Designing a nanobody against the toxin CcdB

This site on the bacterial toxin CcdB poses a mixed chemical problem. Exposed phenylalanines, prolines and a methionine lie near acidic side chains and open backbone groups, so a binder has to cover greasy surface without stranding polar atoms. All structures and binding outcomes here come from a predictive model, and none has been measured.

Target sequence: MARYDFYRNADGNGYLLDVQSDLLEGLNTRVVIPLMPPQIAPVPGRRLNPTFAIDGKDHVMVTQFISAFTASELSDAEGNLSKHHDDIVAALDMLFQGF

Starting nanobody: QVQLVESGGGLVQAGGSLRLSCAASGFTFDILYMNWFRRAPGKEREFVAAIAVDTGITFYTDSVQGRFTISRDHAKNTVSLQMNSLRPEDTAVYYCAAYLKLSSQLSMYWGQGTRVTVSA

Backbone model:
Amino acid sequence: MARYDFYRNADGNGYLLDVQSDLLEGLNTRVVIPLMPPQIAPVPGRRLNPTFAIDGKDHVMVTQFISAFTASELSDAEGNLSKHHDDIVAALDMLFQGF
Amino acid sequence: QVQLVESGGGLVQAGGSLRLSCAASGFTFDILYMNWFRRAPGKEREFVAAIAVDTGITFYTDSVQGRFTISRDHAKNTVSLQMNSLRPEDTAVYYCAAYLKLSSQLSMYWGQGTRVTVSA
């Protein structure tokens, strides 16, 4: 598993985005952020909550719902969002730094 | 599992105020955020406000910032939405929603909604 891999959420709605540094690959936990369909996503801010297309459908990165999963709770990765690195990092900066 | 019951909806004139309430029961200790969403006639559901259960930090969509206030009564396990300076475009069904981690999944649980009508 690698940074920006995404996994199906077990509830069948959207995905979980791995935002943990690859330098921390040895930990038993991964820091994830839900990627939600827009109809159910809390979107307080555009920079905090960027939107990405996955399989032709928009998903909102709900950065403020950041959570920790054990590695065994994650299935096989469905894909990777590294092409969106700048938007993902900007959202994380908004969450942690406010800018 | 988690049960959410909204109340306080009704008919109000533009410029008026309403206070919505949402009572949560069931596995409430796993709730991370309490939320309000709304669905206007002919539109998709949209986010209105959220409050973090542990910290009390609040979030609002731009169109309600400064007019609506979300608050939580920890002792009664309720969340409220004070809606001031109401406009006809605030007319919608308002839904309470709880975001929680249960077992190995993150889920949003929804109430049935309460109708708010703002007349000119």
């Amino acid at each position: 598993m690698a940074r920006y891999d995404f996994y199906r959420n077990a509830d069948g709605n959207g995905y979980l985005l791995d935002v943990q540094s690859d330098l921390l690959e040895g930990l038993n936990t991964r820091v994830v952020i839900p990627l939600m369909p827009p109809q159910i996503a809390p979107v307080p801010g555009r920079r905090l909550n960027p939107t990405f297309a996955i399989d032709g459908k928009d998903h909102v990165m709900v950065t403020q719902f950041i959570s920790a999963f054990t590695a065994s709770e994650l299935s096989d990765a469905e894909g990777n969002l590294s092409k969106h690195h700048d938007d993902i990092v900007a959202a994380l900066d908004m969450l942690f730094q406010g800018f | 599992q988690v049960q959410l019951v909204e109340s306080g909806g009704g008919l109000v004139q533009a410029g008026g105020s309403l206070r919505l309430s949402c009572a949560a029961s069931g596995f409430t200790f796993d709730i991370l955020y309490m939320n309000w969403f709304r669905r206007a006639p002919g539109k998709e559901r949209e986010f209105v406000a959220a409050i973090a259960v542990d910290t009390g930090i609040t979030f609002y969509t731009d169109s309600v910032q400064g007019r609506f206030t979300i608050s939580r009564d920890h002792a009664k396990n309720t969340v409220s939405l004070q809606m001031n300076s109401l406009r006809p475009e605030d007319t919608a069904v308002y839904y309470c929603a709880a975001y929680l981690k249960l077992s190995s999944q993150l889920s949003m649980y929804w109430g049935q909604g309460t109708r708010v009508t703002v007349s000119a």

Numbering runs sequentially along each chain, with no antibody scheme. At the start, the binder's framework residues F37, F47 and W110 cover the target loop from I40 to P44, its Y33 and Y99 meet target F65, and the rest of CDR3 reaches target N9 to D11, F69 and E73. Each mutant is built on, and compared with, the best design so far.

The first mutant changes F to Y at position 59 in CDR2 and Q to Y at position 105 in CDR3, and the calculation rates it about level. Either ring at 59 rests on target P44 and Q64. Binder Y105 gives up a hydrogen bond to the backbone of target D11 but adds contact with N9, possibly an even trade. Neither change is kept.

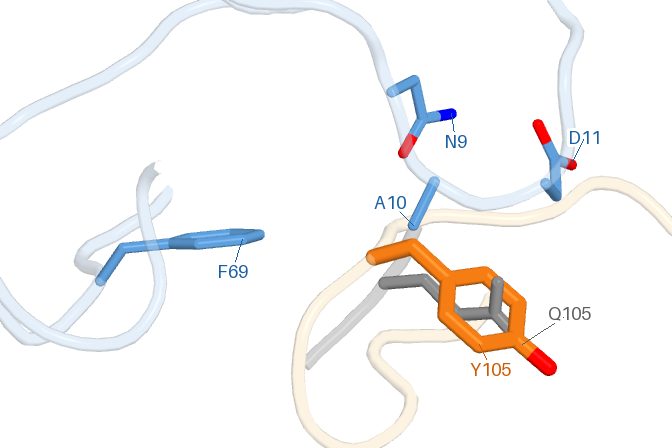
Q to Y at position 105, with the old side chain gray, the new one orange, and target N9, A10, D11 and F69 blue. In every panel, a dashed line is a polar contact in that particular model; the discussion ignores those that don't recur across predictions.

Changing Y to L at position 99 in CDR3 is expected to help. Leucine stays against target F65 and lets go of M36. Further along the loop, binder K101 loses its hydrogen bond to the backbone of target A68, while binder S104 gains hydrogen bonds with target A10 and E73. The benefit may come from the loop settling differently. This becomes the best design so far.

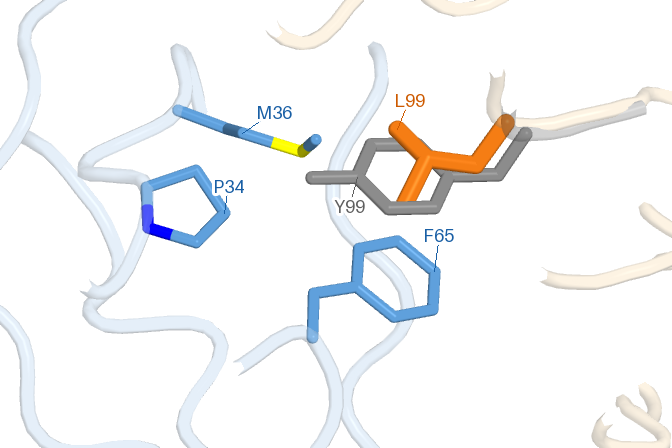
Y to L at position 99, beside target P34, M36 and F65.

With L to Q at position 32 and S to F at position 107, the nanobody is far less likely to bind, by the model. Binder L32 in CDR1 only grazes target S67, whereas S107 in CDR3 hydrogen-bonds to target D11. Phenylalanine cannot make that bond, which is a plausible cause, but the model cannot place this mutant reliably and neither change is tested alone.

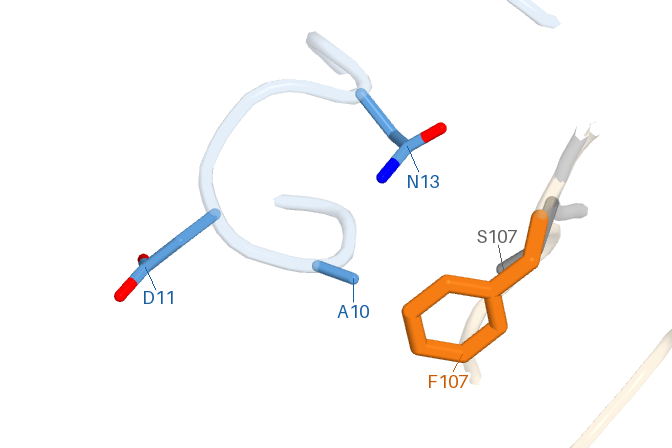
S to F at position 107, near target A10, D11 and N13.

Pairing Q to V at position 105 with L to N at position 106 is strongly disfavored by the calculation, and no trustworthy complex emerges. Binder L106 normally sits among target L16, P34, S67 and F69, a largely nonpolar patch that would suit an amide poorly. Valine also lacks the amide that binder Q105 offers target D11, so both changes could contribute.

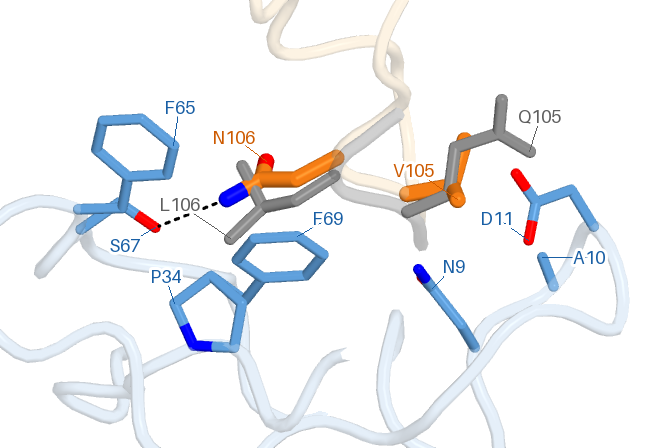
Q to V at position 105 and L to N at position 106, with target D11, P34, S67 and F69.

Going from L to F at position 99 makes little predicted difference. The ring touches target M36 as well as F65, while contacts between binder Y33 and target Q64 and between binder M108 and target F65 drop away. Since phenylalanine is tolerated, tyrosine's drawback may be its hydroxyl more than its ring. Leucine stays.

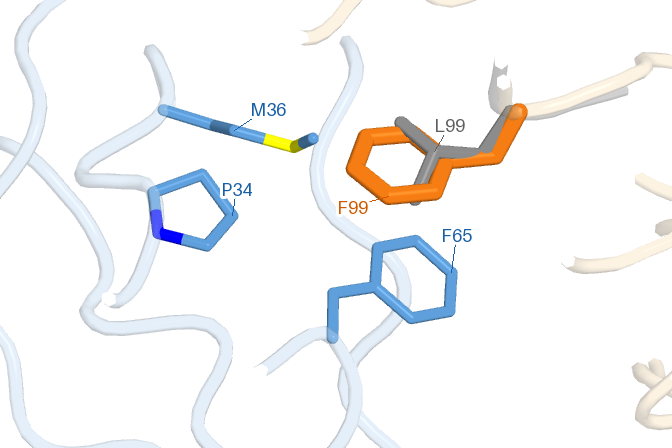
L to F at position 99, beside target P34, M36 and F65.

The changes L to R at position 106 and S to K at position 107 are expected to hurt badly. Positive charges might look attractive near target D11, but the model finds no convincing way to dock them. Presumably a charge is costly in the leucine's nonpolar seat, or lysine is too long to reproduce serine's hydrogen bond.

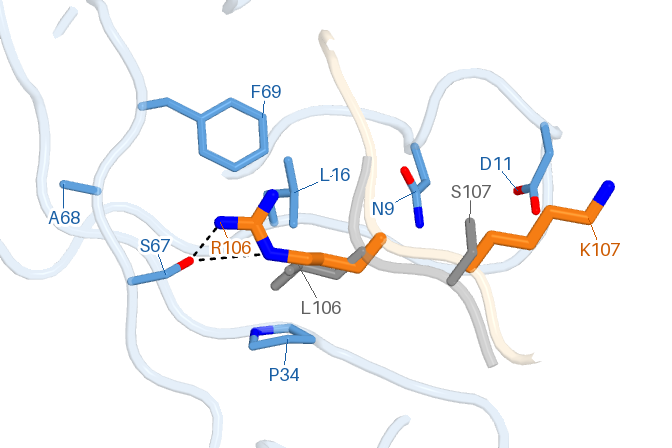
L to R at position 106 and S to K at position 107, with target D11, L16, P34 and F69.

On its own, Q to W at position 105 is disfavored by the calculation. Tryptophan lies along target N9 to D11 without glutamine's hydrogen bond. Binder S104 also loses its hydrogen bonds to target E73, and binder L106 leaves target S67, suggesting that the bulky ring displaces its neighbors.

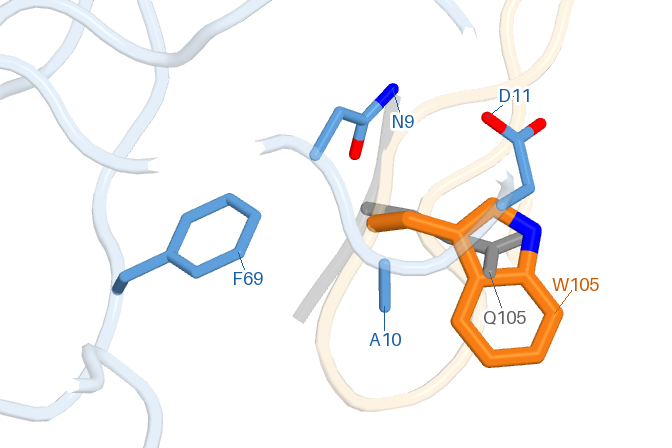
Q to W at position 105, near target N9, A10, D11 and F69.

Changing S to G at position 104 leaves predicted binding about where it was. Glycine keeps the main-chain hydrogen bonds to target A10 and E73 but loses the one made by the hydroxyl. Binder K101 trades its salt bridge with target E73 for a bond to the backbone of A68. The main chain seems to matter most at 104, and the change is not kept.

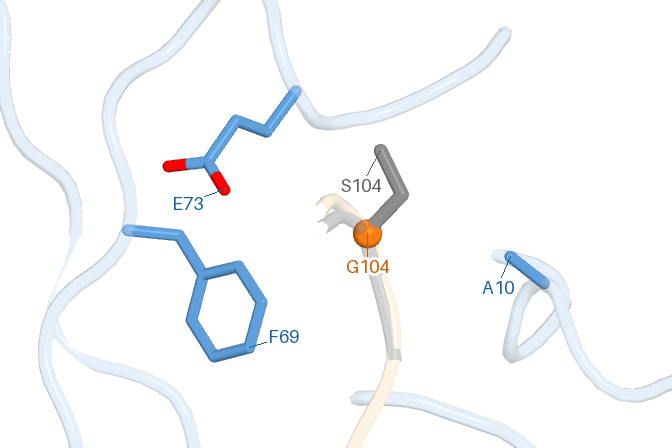
S to G at position 104, with target A10, F69 and E73.

A mutant with D to S at position 54 and Q to Y at position 105 is less likely to bind, by the model. Position 54 in CDR2 has no lasting contact either way. Binder Y105 loses the bond to target D11, and binder S104 loses its bonds to target A10 and E73. The starting design lacks those S104 bonds, which may be why tyrosine looks harmless there, though the accompanying changes differ too.

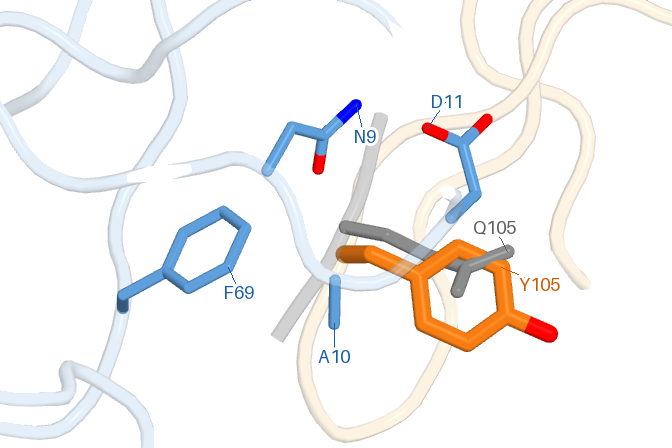
Q to Y at position 105, near target N9, A10, D11 and F69.

Together, N to Q at position 35 in CDR1 and L to V at position 102 in CDR3 are heavily disfavored, leaving the model without a dependable complex. Binder N35 only brushes target P42 and F65, as binder L102 does target F69 and E73. Such light contacts do not explain so large a loss.

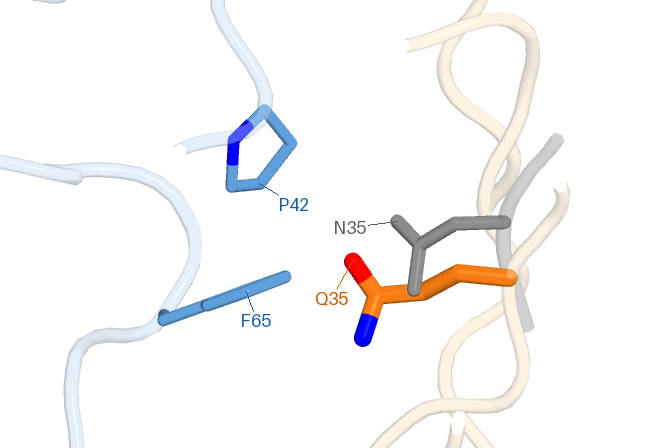
N to Q at position 35, beside target P42 and F65.

Changing M to F at position 108 in CDR3 is expected neither to help nor to hurt. The ring reaches beyond target F65 to M36, I40 and P42, but binder Y33 stops packing against target Q64 and binder L106 leaves target S67. The gains and losses may cancel, and methionine stays.

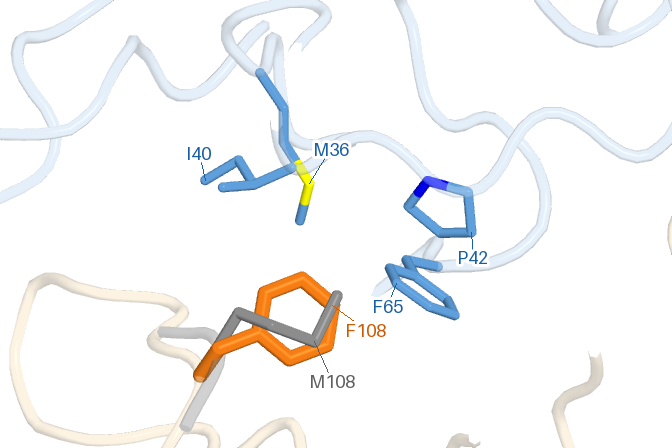
M to F at position 108, among target M36, I40, P42 and F65.

Combining Y to F at position 33 in CDR1 with L to Y at position 99 is expected to hurt. Binder F33 still lies against target Q64 and F65 but cannot hydrogen-bond to the Q64 backbone. Binder Y99 regains target M36, while the hydrogen bonds of binder S104 disappear. That mirrors the earlier result at 99 and makes this tyrosine the likelier cause.

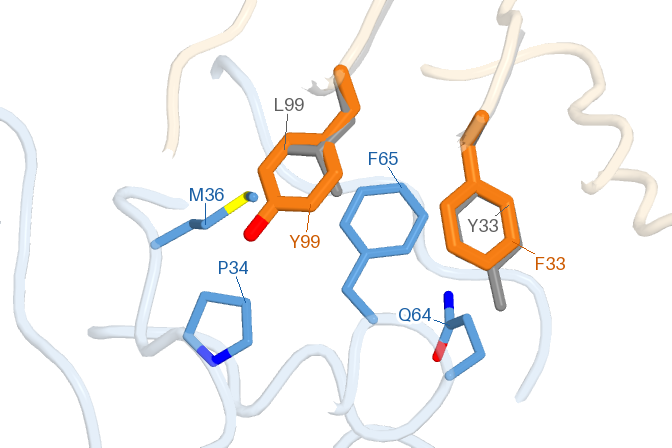
Y to F at position 33 and L to Y at position 99, with target P34, M36, Q64 and F65.

Combining Y to F at position 33 with F to Y at position 59 is favored by the calculation. Both rings keep their partners, target Q64 and F65 for position 33 and target P44 and Q64 for position 59. The hydrogen bond from 33 appears dispensable, but the contacts do not explain the gain, and neither change can claim it alone. Both enter the best design so far.

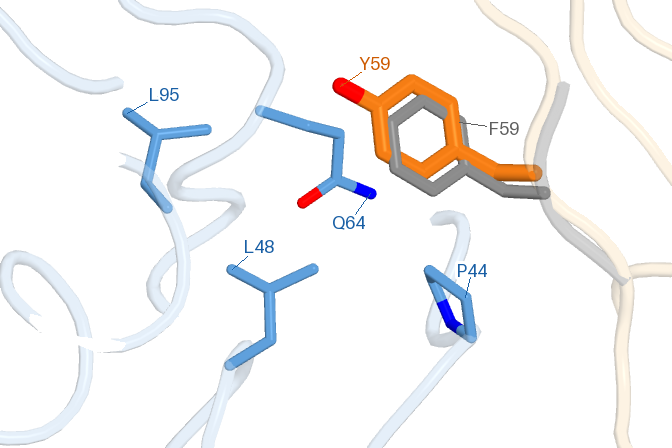
F to Y at position 59, near target P44, L48, Q64 and L95.

With S to R at position 103 in CDR3, the model sees no clear difference. Arginine only skims target A10, S72 and E73. Binder R45 gains a hydrogen bond to the backbone of target Q39, and binder S104 leans on target E73, without evident benefit. The change is set aside.

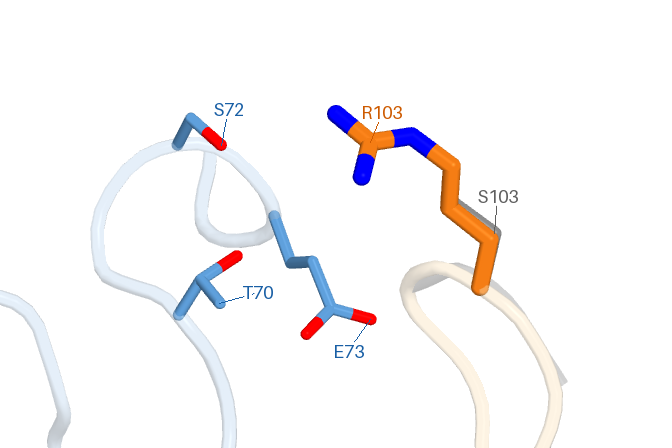
S to R at position 103, near target T70, S72 and E73.

Changing M to V at position 108 makes binding much less likely, by the model, which no longer settles on a complex. Methionine here makes only glancing contact with target M36, I40 and F65. Since phenylalanine is tolerated in an earlier background, valine may be too short, or its branching near the backbone may distort CDR3.

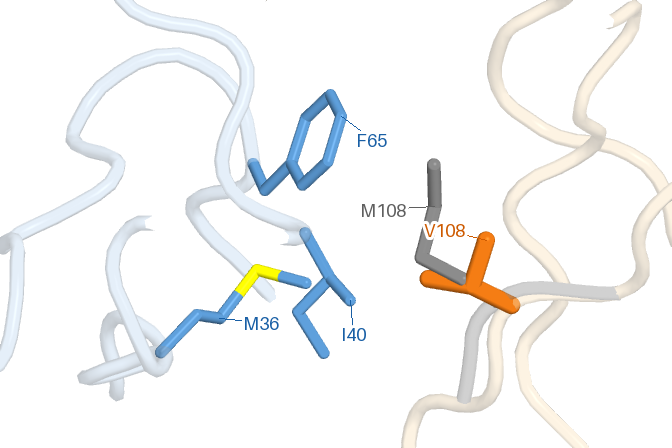
M to V at position 108, beside target M36, I40 and F65.

The pair A to N at position 52 and S to R at position 103 is expected to help. Binder R103 now rests against target E73, a sensible match of charges, although no salt bridge is modelled. Position 52 in CDR2 makes no stable contact before or after. Because arginine alone makes no difference, N52 seems to contribute indirectly, by itself or together with R103. Both are kept.

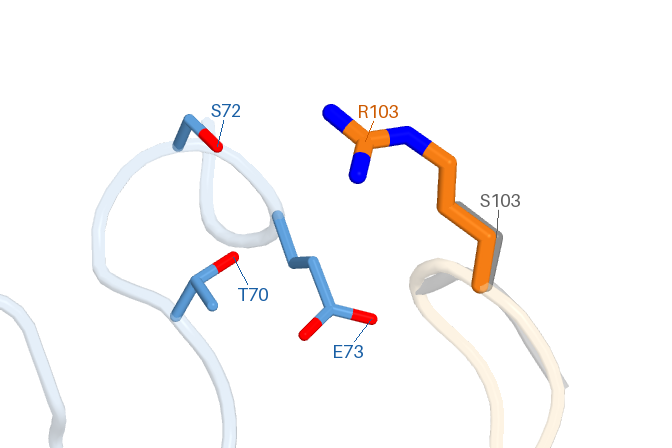
S to R at position 103, with target T70, S72 and E73.

That mutant is the best overall, and the calculation favors it by a wide margin over the start. It carries F33, N52, Y59, L99 and R103.

Final nanobody: QVQLVESGGGLVQAGGSLRLSCAASGFTFDILFMNWFRRAPGKEREFVAAINVDTGITYYTDSVQGRFTISRDHAKNTVSLQMNSLRPEDTAVYYCAALLKLRSQLSMYWGQGTRVTVSA

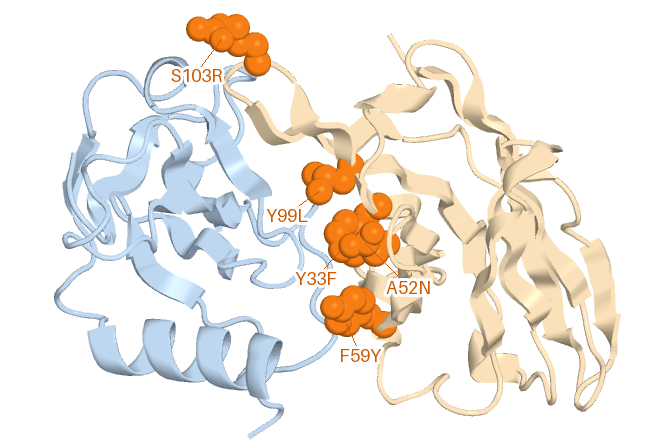
The final complex, with the target pale blue, the binder pale orange and the side chains that differ from the start as orange spheres.

The predictions favor a broad nonpolar face next to a closely fitted CDR3. Binder F37, F47 and W110 cover the target's I40 to P44 loop, though they are never varied. Aromatic F33 and Y59 flank target Q64, leucine or phenylalanine at 99 meets target F65, and methionine or phenylalanine suits 108. Binder L106 fills the patch around target P34 and F69. On the polar side, the favored design has a small residue at 104 whose backbone bonds to target A10 and E73, Q105 and S107 beside target D11, and basic K101 and R103 at target E73, with N52 accompanying the arginine.

The calculation argues against tyrosine at 99, valine at 108, and large rings at 105 once the bonds from 104 are in place. Polar or charged residues at 106 and large ones at 107 also look risky, although that evidence comes only from paired changes. Added contact alone is not expected to help, and it tends to be disfavored when it costs CDR3 its hydrogen bonds.